A leucine near the end of a helix stands out on the surface of this target, a Tsi6 domain-containing protein from Gammaproteobacteria, offering a hydrophobic side chain among charged neighbours. The binder is a nanobody. Every structure and outcome here comes from computation rather than an assay.

Target sequence: MDYRMLAECSDTAIKKIFQQINDEGSSEVLESIKQQMIFIRDNALEGKNPALALEAGRQFTYGILASREFASPKELELKEYIDKVSRVLDDD

Starting nanobody: EVQLVESGGGLVQAGESLRLSCAASGSISDYLTVGWYRQPPGKQREGVAAITFLDLTKYAESVKGRFAISKANAKNTVYLQMNSLRPEDTAVYYCKVLYRGKEYWGQGTQVTVSS

The predicted pose of the binder on its target:
């Protein structure tokens, strides 16, 4: 796992989420995705696999949330940044 | 391999300031996190401040508002500005980096704060 790249792309996603909130307002979905991106970034900055740092029985939900809830052009642009985090996180 | 050299320690009076430096042998822009730790006399080593390659900073509660961490990538150096020093800040201060999943430590520099 490329921890530097994971930290970079998750931090970028966080910044884009802040921009989305400023542009179109906040939601429970955006707050949940933001907190998950922060968790991923902070674990990556410590050289830890974020998927292994989750409590037992938990899994990330941000991908499902974005896929189901994002529809506007700005939201779909944000989804591209979130999808990059998934590609890096899932990369063996 | 990473080599770290701390400098800037010394003996000062309470209320004074010191600036510690940590010079790295490699490019500090490649490190995930660079941090300062300290070991007070007779106590375990404790975290003081850290800065990441994303410029995110973290401070121990006991030093918030008094200490500031910064870096100069062009000089491969990380700084700890220590203001309003107190006798309880007396310790050996160590620089640490996290690079490719490994921790690297400097030799330490003594800071002594007298009443």
């Amino acid at each position: 796992m490329d921890y530097r790249m994971l930290a970079e792309c998750s931090d970028t996603a966080i910044k884009k989420i802040f921009q989305q909130i400023n542009d179109e307002g906040s939601s429970e979905v955006l707050e949940s995705i933001k907190q998950q991106m922060i968790f991923i970034r902070d674990n990556a900055l410590e050289g830890k696999n974020p998927a292994l740092a989750l409590e037992a029985g938990r899994q990330f939900t941000y991908g499902i949330l974005a896929s189901r809830e994002f529809a506007s052009p700005k939201e779909l642009e944000l989804k591209e940044y979130i999808d990059k985090v998934s590609r890096v996180l899932d990369d063996d | 391999e990473v080599q770290l050299v701390e400098s800037g320690g010394g003996l000062v009076q309470a209320g004074e300031s010191l600036r510690l430096s940590c010079a790295a042998s490699g490019s500090i822009s490649d490190y995930l996190t660079v941090g300062w730790y300290r070991q007070p006399p007779g106590k375990q080593r404790e975290g003081v401040a850290a800065i990441t390659f994303l410029d995110l900073t973290k401070y121990a509660e006991s030093v918030k508002g008094r200490f500031a961490i910064s870096k100069a990538n062009a000089k491969n150096t990380v700084y700890l500005q220590m203001n309003s020093l107190r006798p309880e800040d007396t310790a050996v201060y160590y620089c640490k980096v996290l690079y490719r999943g490994k921790e690297y430590w400097g030799q330490g520099t003594q800071v002594t704060v007298s009443s």

Numbering is sequential along each chain, not by an antibody scheme. The leucine is the target's L45. In the nanobody's CDR1, S29 makes a backbone hydrogen bond to target R4, L32 rests on Y3 and R4, and T33 hydrogen-bonds to the L45 backbone. In CDR2, T52, F53 and L54 gather around L45, while L56 lies against target R41. In CDR3, L98 meets target E46.

All swaps are in the nanobody. Each mutant is built on and compared with the reference, the best design so far, which changes only where stated.

Should L54P be considered a gain-of-binding mutant?

Prediction: No, it loses binding. L54 lies against the target's D11, R41 and L45, whereas the proline mutant has no reliable modelled pose. Proline has less reach and restricts the backbone, and either could unsettle CDR2.

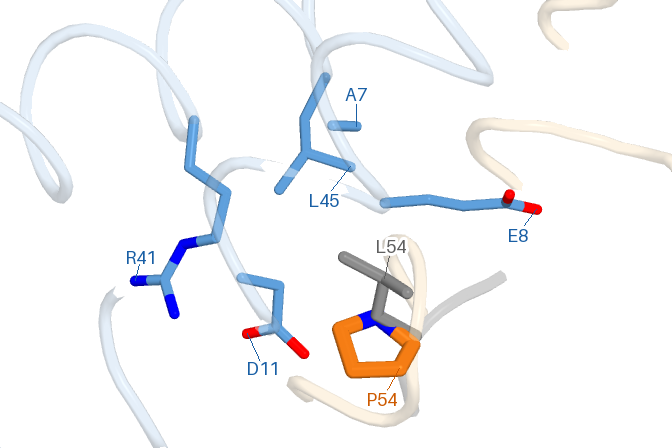
L54P near target D11, R41 and L45, with the old side chain gray, the new one orange and target residues blue. Dashes in these pictures mark polar contacts in a single prediction; only those that persist from model to model count as bonds in the text.

True or false: the mutant with Y31F and G101P binds less tightly than the reference.

Prediction: False; it binds more tightly. Position 31 in CDR1 only grazes target R4, before and after. In CDR3, G101 has no lasting contact, but P101 settles against target Y3 and G47. Proline rings pack well on aromatic rings, making G101P the likelier contributor, though the swaps are not tested apart. Both carry forward.

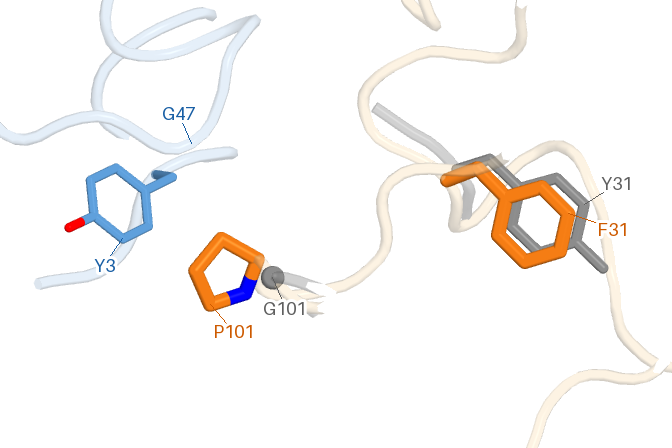
G101P and Y31F, with target Y3 and G47.

Assume L56K is introduced. Does binding drop?

Prediction: Yes, it drops. Both side chains lie against target R41, but lysine brings a positive charge close to the arginine's own. Repulsion probably spoils a contact that neutral leucine makes comfortably.

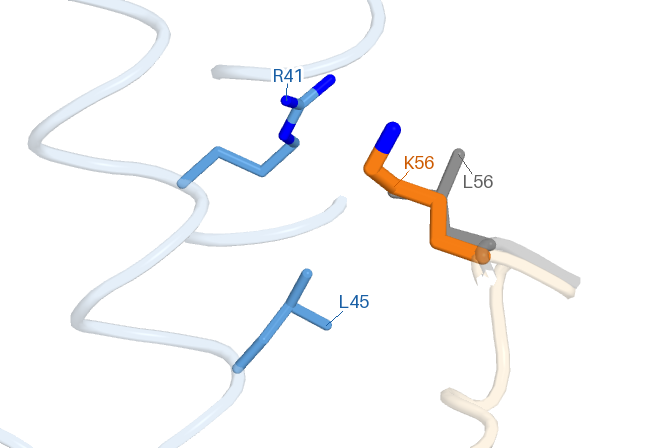
L56K beside target R41 and L45.

Does T33V count as a gain-of-binding mutant?

Prediction: No, it loses a great deal of binding. T33 hydrogen-bonds to the backbone of target L45, and with valine no dependable pose emerges. Valine is nearly the same shape but lacks the hydroxyl, which suggests that this bond anchors the interface.

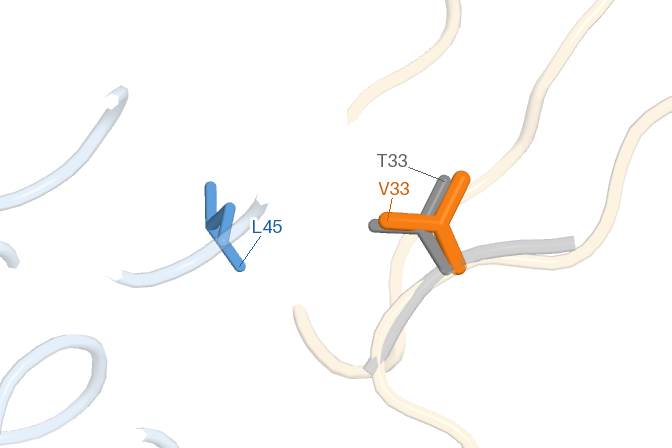
T33V beside target L45.

True or false: L98V weakens binding relative to the reference.

Prediction: False; binding is roughly equal. Valine keeps leucine's contact with target E46. Elsewhere, nanobody L32 gains contact with target L45, and nanobody K96 forms a salt bridge with E46. These additions bring no clear benefit, for reasons the contacts do not reveal, and L98 stays.

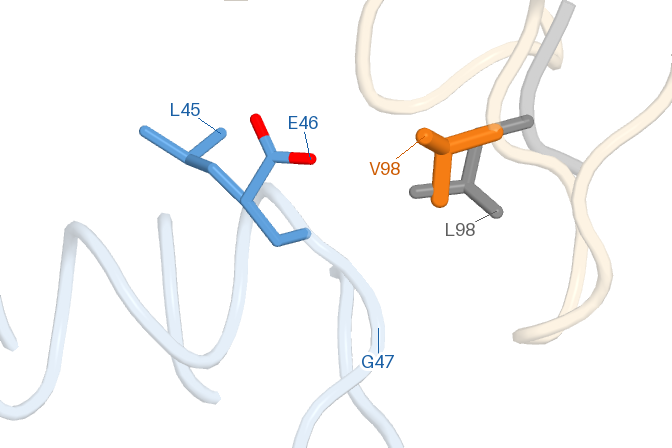
L98V with target L45, E46 and G47.

Suppose T52P is made. Does binding fall?

Prediction: Yes, it falls steeply. T52 sits against target L45, and the mutant cannot be placed with confidence. Proline removes both a hydroxyl and a backbone NH, and may distort the loop that presents F53 and L54.

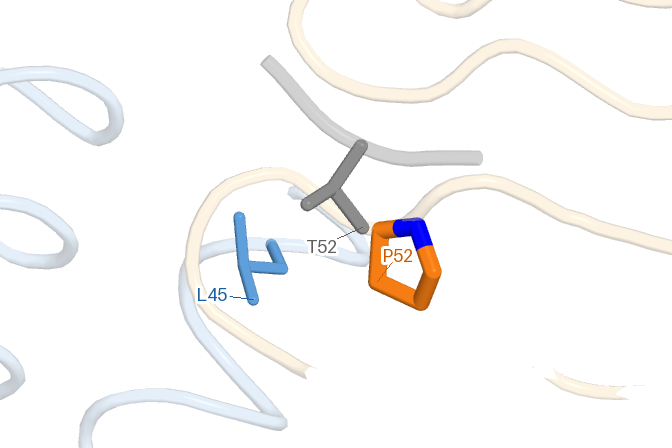
T52P near target L45, with the mutant laid onto the earlier design's pose.

Should F31M be considered a gain-of-binding swap?

Prediction: No, binding is about neutral. Methionine, like phenylalanine, only brushes target R4. An aromatic ring seems unnecessary at this peripheral position, but F31 remains.

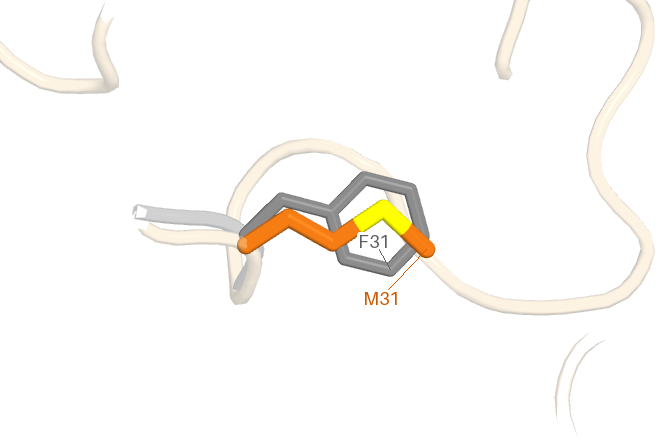
F31M, with no target residue close enough to be drawn.

True or false: the S29T mutant binds less tightly than the reference.

Prediction: False; the two are about equal. The backbone hydrogen bond to target R4 persists, and threonine's extra methyl apparently neither helps nor interferes. S29 stays.

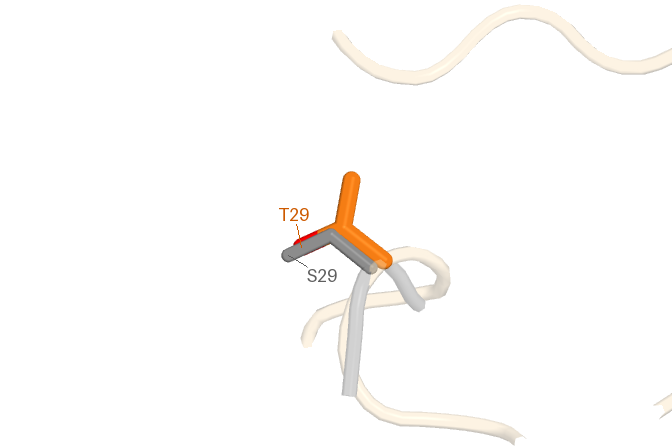
S29T, with no target residue near enough to be shown.

Assume R100G is introduced. Does binding drop?

Prediction: No, it rises. R100 in CDR3 has no stable contact with the target. Glycine just touches target G47, while nanobody P101 loses its own contact there. The contacts hardly explain the gain; shedding a bulky side chain may let the loop settle more easily. This mutant becomes the reference.

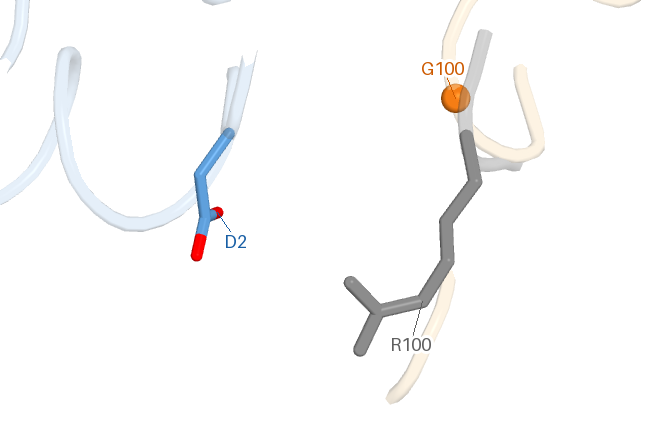
R100G with target D2.

Is L32Y a gain-of-binding mutant?

Prediction: No, it loses binding heavily. L32 nestles against target Y3 and R4, while the tyrosine mutant finds no convincing pose. The longer, rigid side chain probably overfills a space suited to leucine.

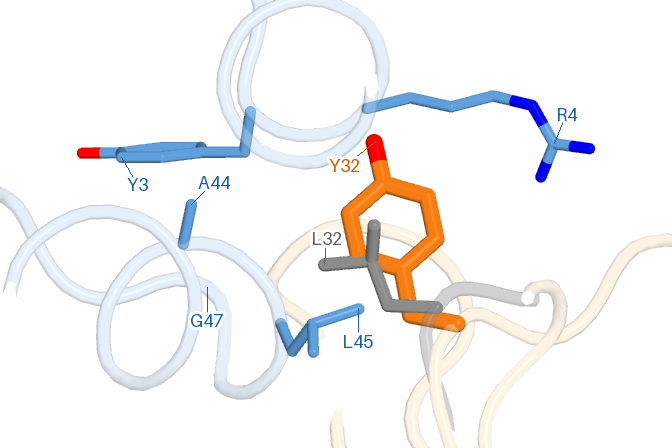
L32Y among target Y3, R4, A44, L45 and G47.

True or false: combining L54V and L98M gives weaker binding than the reference.

Prediction: True, much weaker. In this reference L54 contacts target A7, D11, R41 and L45, but the shorter valine keeps only D11. M98 merely skims L45 and E46, where leucine rests against E46. Both positions lose packing, so neither swap can take the blame alone.

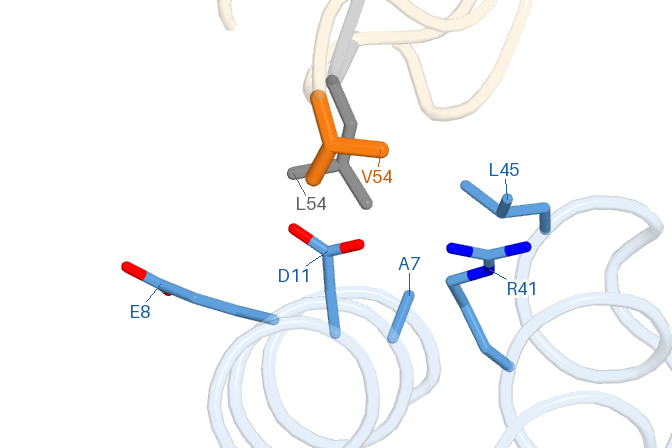
L54V with target A7, D11, R41 and L45.

Suppose F53L and L54M are made together. Does binding decline?

Prediction: Yes, sharply. F53 spans target R4, A7, E8 and L45, with L54 filling the adjoining surface, and the mutant has no trustworthy pose. Both replacements are hydrophobic, which suggests that shape matters too, although their separate effects are unknown.

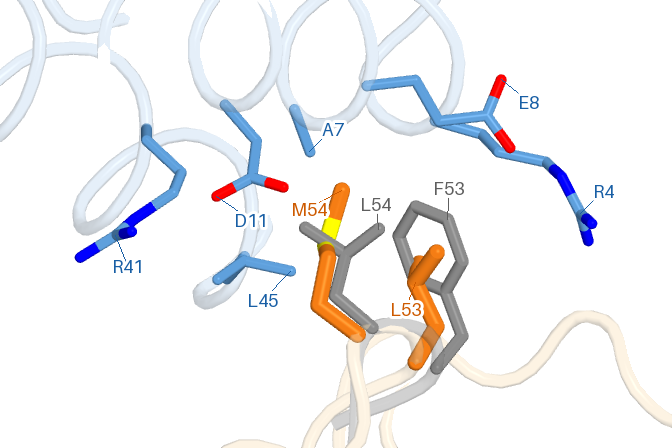
F53L and L54M with target R4, A7, E8, D11, R41 and L45.

Should the mutant with T33Y and L54I be considered a gain in binding?

Prediction: No, it is a large loss. The modelled pose becomes uncertain. Tyrosine's hydroxyl probably sits too far out to reproduce the T33 bond to target L45, and isoleucine branches closer to the backbone than leucine, which may alter its fit around A7 and L45. Either swap could be responsible.

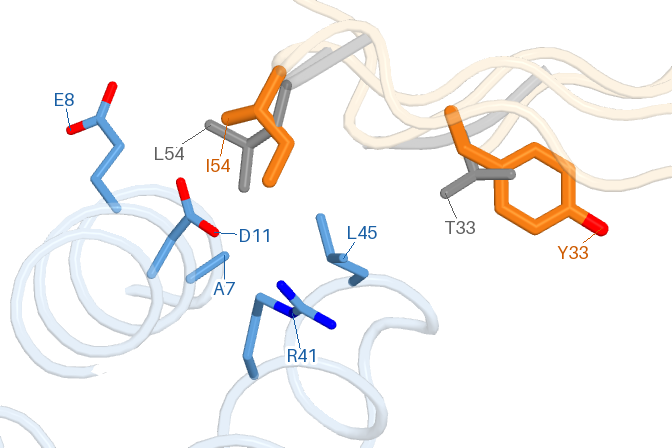
L54I and T33Y, with target A7, D11, R41 and L45.

True or false: L98V, made on the reference that now carries G100, binds less tightly.

Prediction: False; it binds more tightly. Valine again keeps the contact with target E46, and nanobody K96 again gains a salt bridge to it. The smaller side chain may give the lysine room. Since this swap is neutral alongside R100, its value seems to depend on the surrounding loop. V98 carries forward.

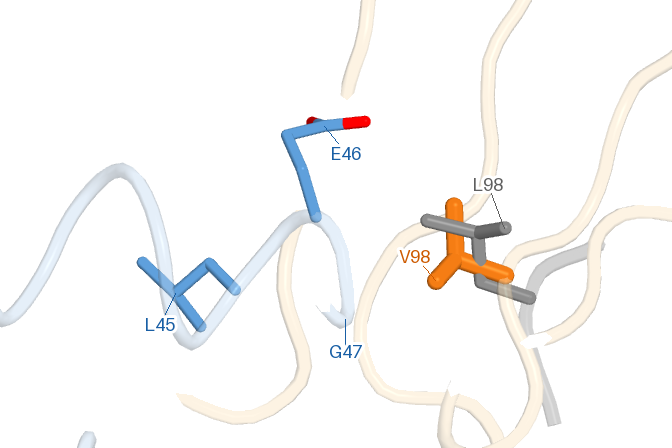
L98V beside target L45, E46 and G47.

Assume K96A is introduced. Is binding reduced?

Prediction: Yes, it is reduced. Alanine loses the salt bridge to target E46 and makes no lasting contact in its place, supporting the idea that the charge pair contributes.

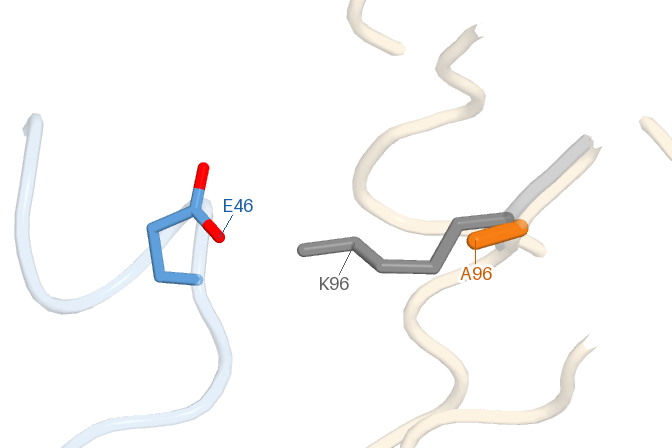
K96A with target E46.

Does G100L count as a gain-of-binding swap?

Prediction: No, it loses much of its binding. Leucine presses against target Y3 and G47, which glycine only grazes. However, nanobody L32 loses contact with Y3 and L45, and the K96 salt bridge to E46 disappears. Bulk here appears to displace more valuable contacts, consistent with glycine also outperforming arginine.

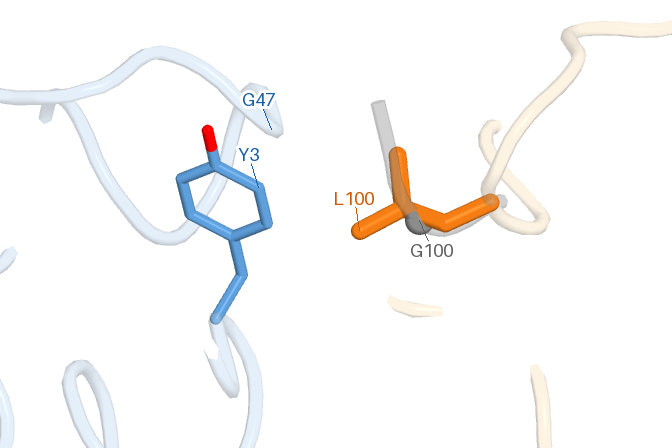
G100L with target Y3 and G47.

True or false: the P101W mutant binds less tightly than the reference.

Prediction: True, far less tightly. Both residues lie against target Y3, so the contacts do not explain the loss. Proline may hold CDR3 in a shape that tryptophan cannot maintain.

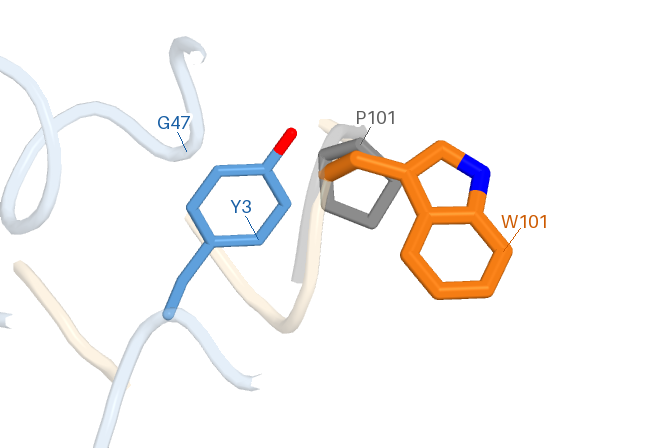
P101W with target Y3 and G47.

The best design overall carries Y31F, L98V, R100G and G101P. It is predicted to bind far better than the starting nanobody, with a confidently modelled interface.

Final nanobody: EVQLVESGGGLVQAGESLRLSCAASGSISDFLTVGWYRQPPGKQREGVAAITFLDLTKYAESVKGRFAISKANAKNTVYLQMNSLRPEDTAVYYCKVVYGPKEYWGQGTQVTVSS

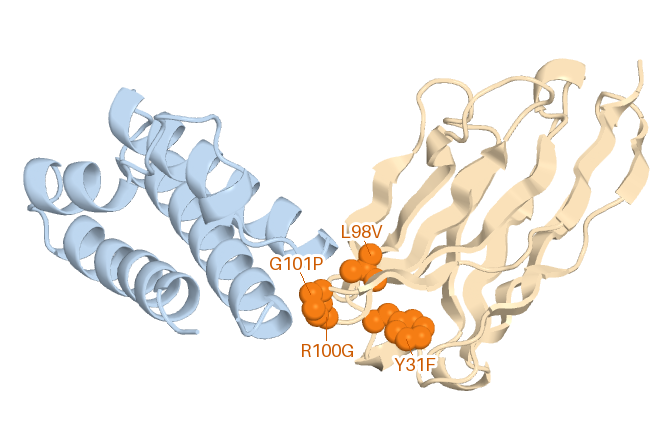
The whole final complex, with the target pale blue, the nanobody pale orange and side chains that differ from the start as orange spheres.

For this target, the predictions favor a close hydrophobic fit around its L45, supplied by nanobody L32, T52, F53 and L54, with the small hydroxyl-bearing T33 bonding to the L45 backbone. Leucine fares best at 54, though most alternatives, like the only one at 53, come paired with another swap. In CDR3, the predictions favor a positive K96 opposite target E46, a compact V98 together with glycine at 100, and proline at 101 against target Y3. A neutral L56 suits target R41, while positions 29 and 31 tolerate the modest changes tried.

The predictions argue against proline at 52 or 54, positive charge at 56, losing the hydroxyl at 33 or the charge at 96, and extra bulk at 32, 100 or 101.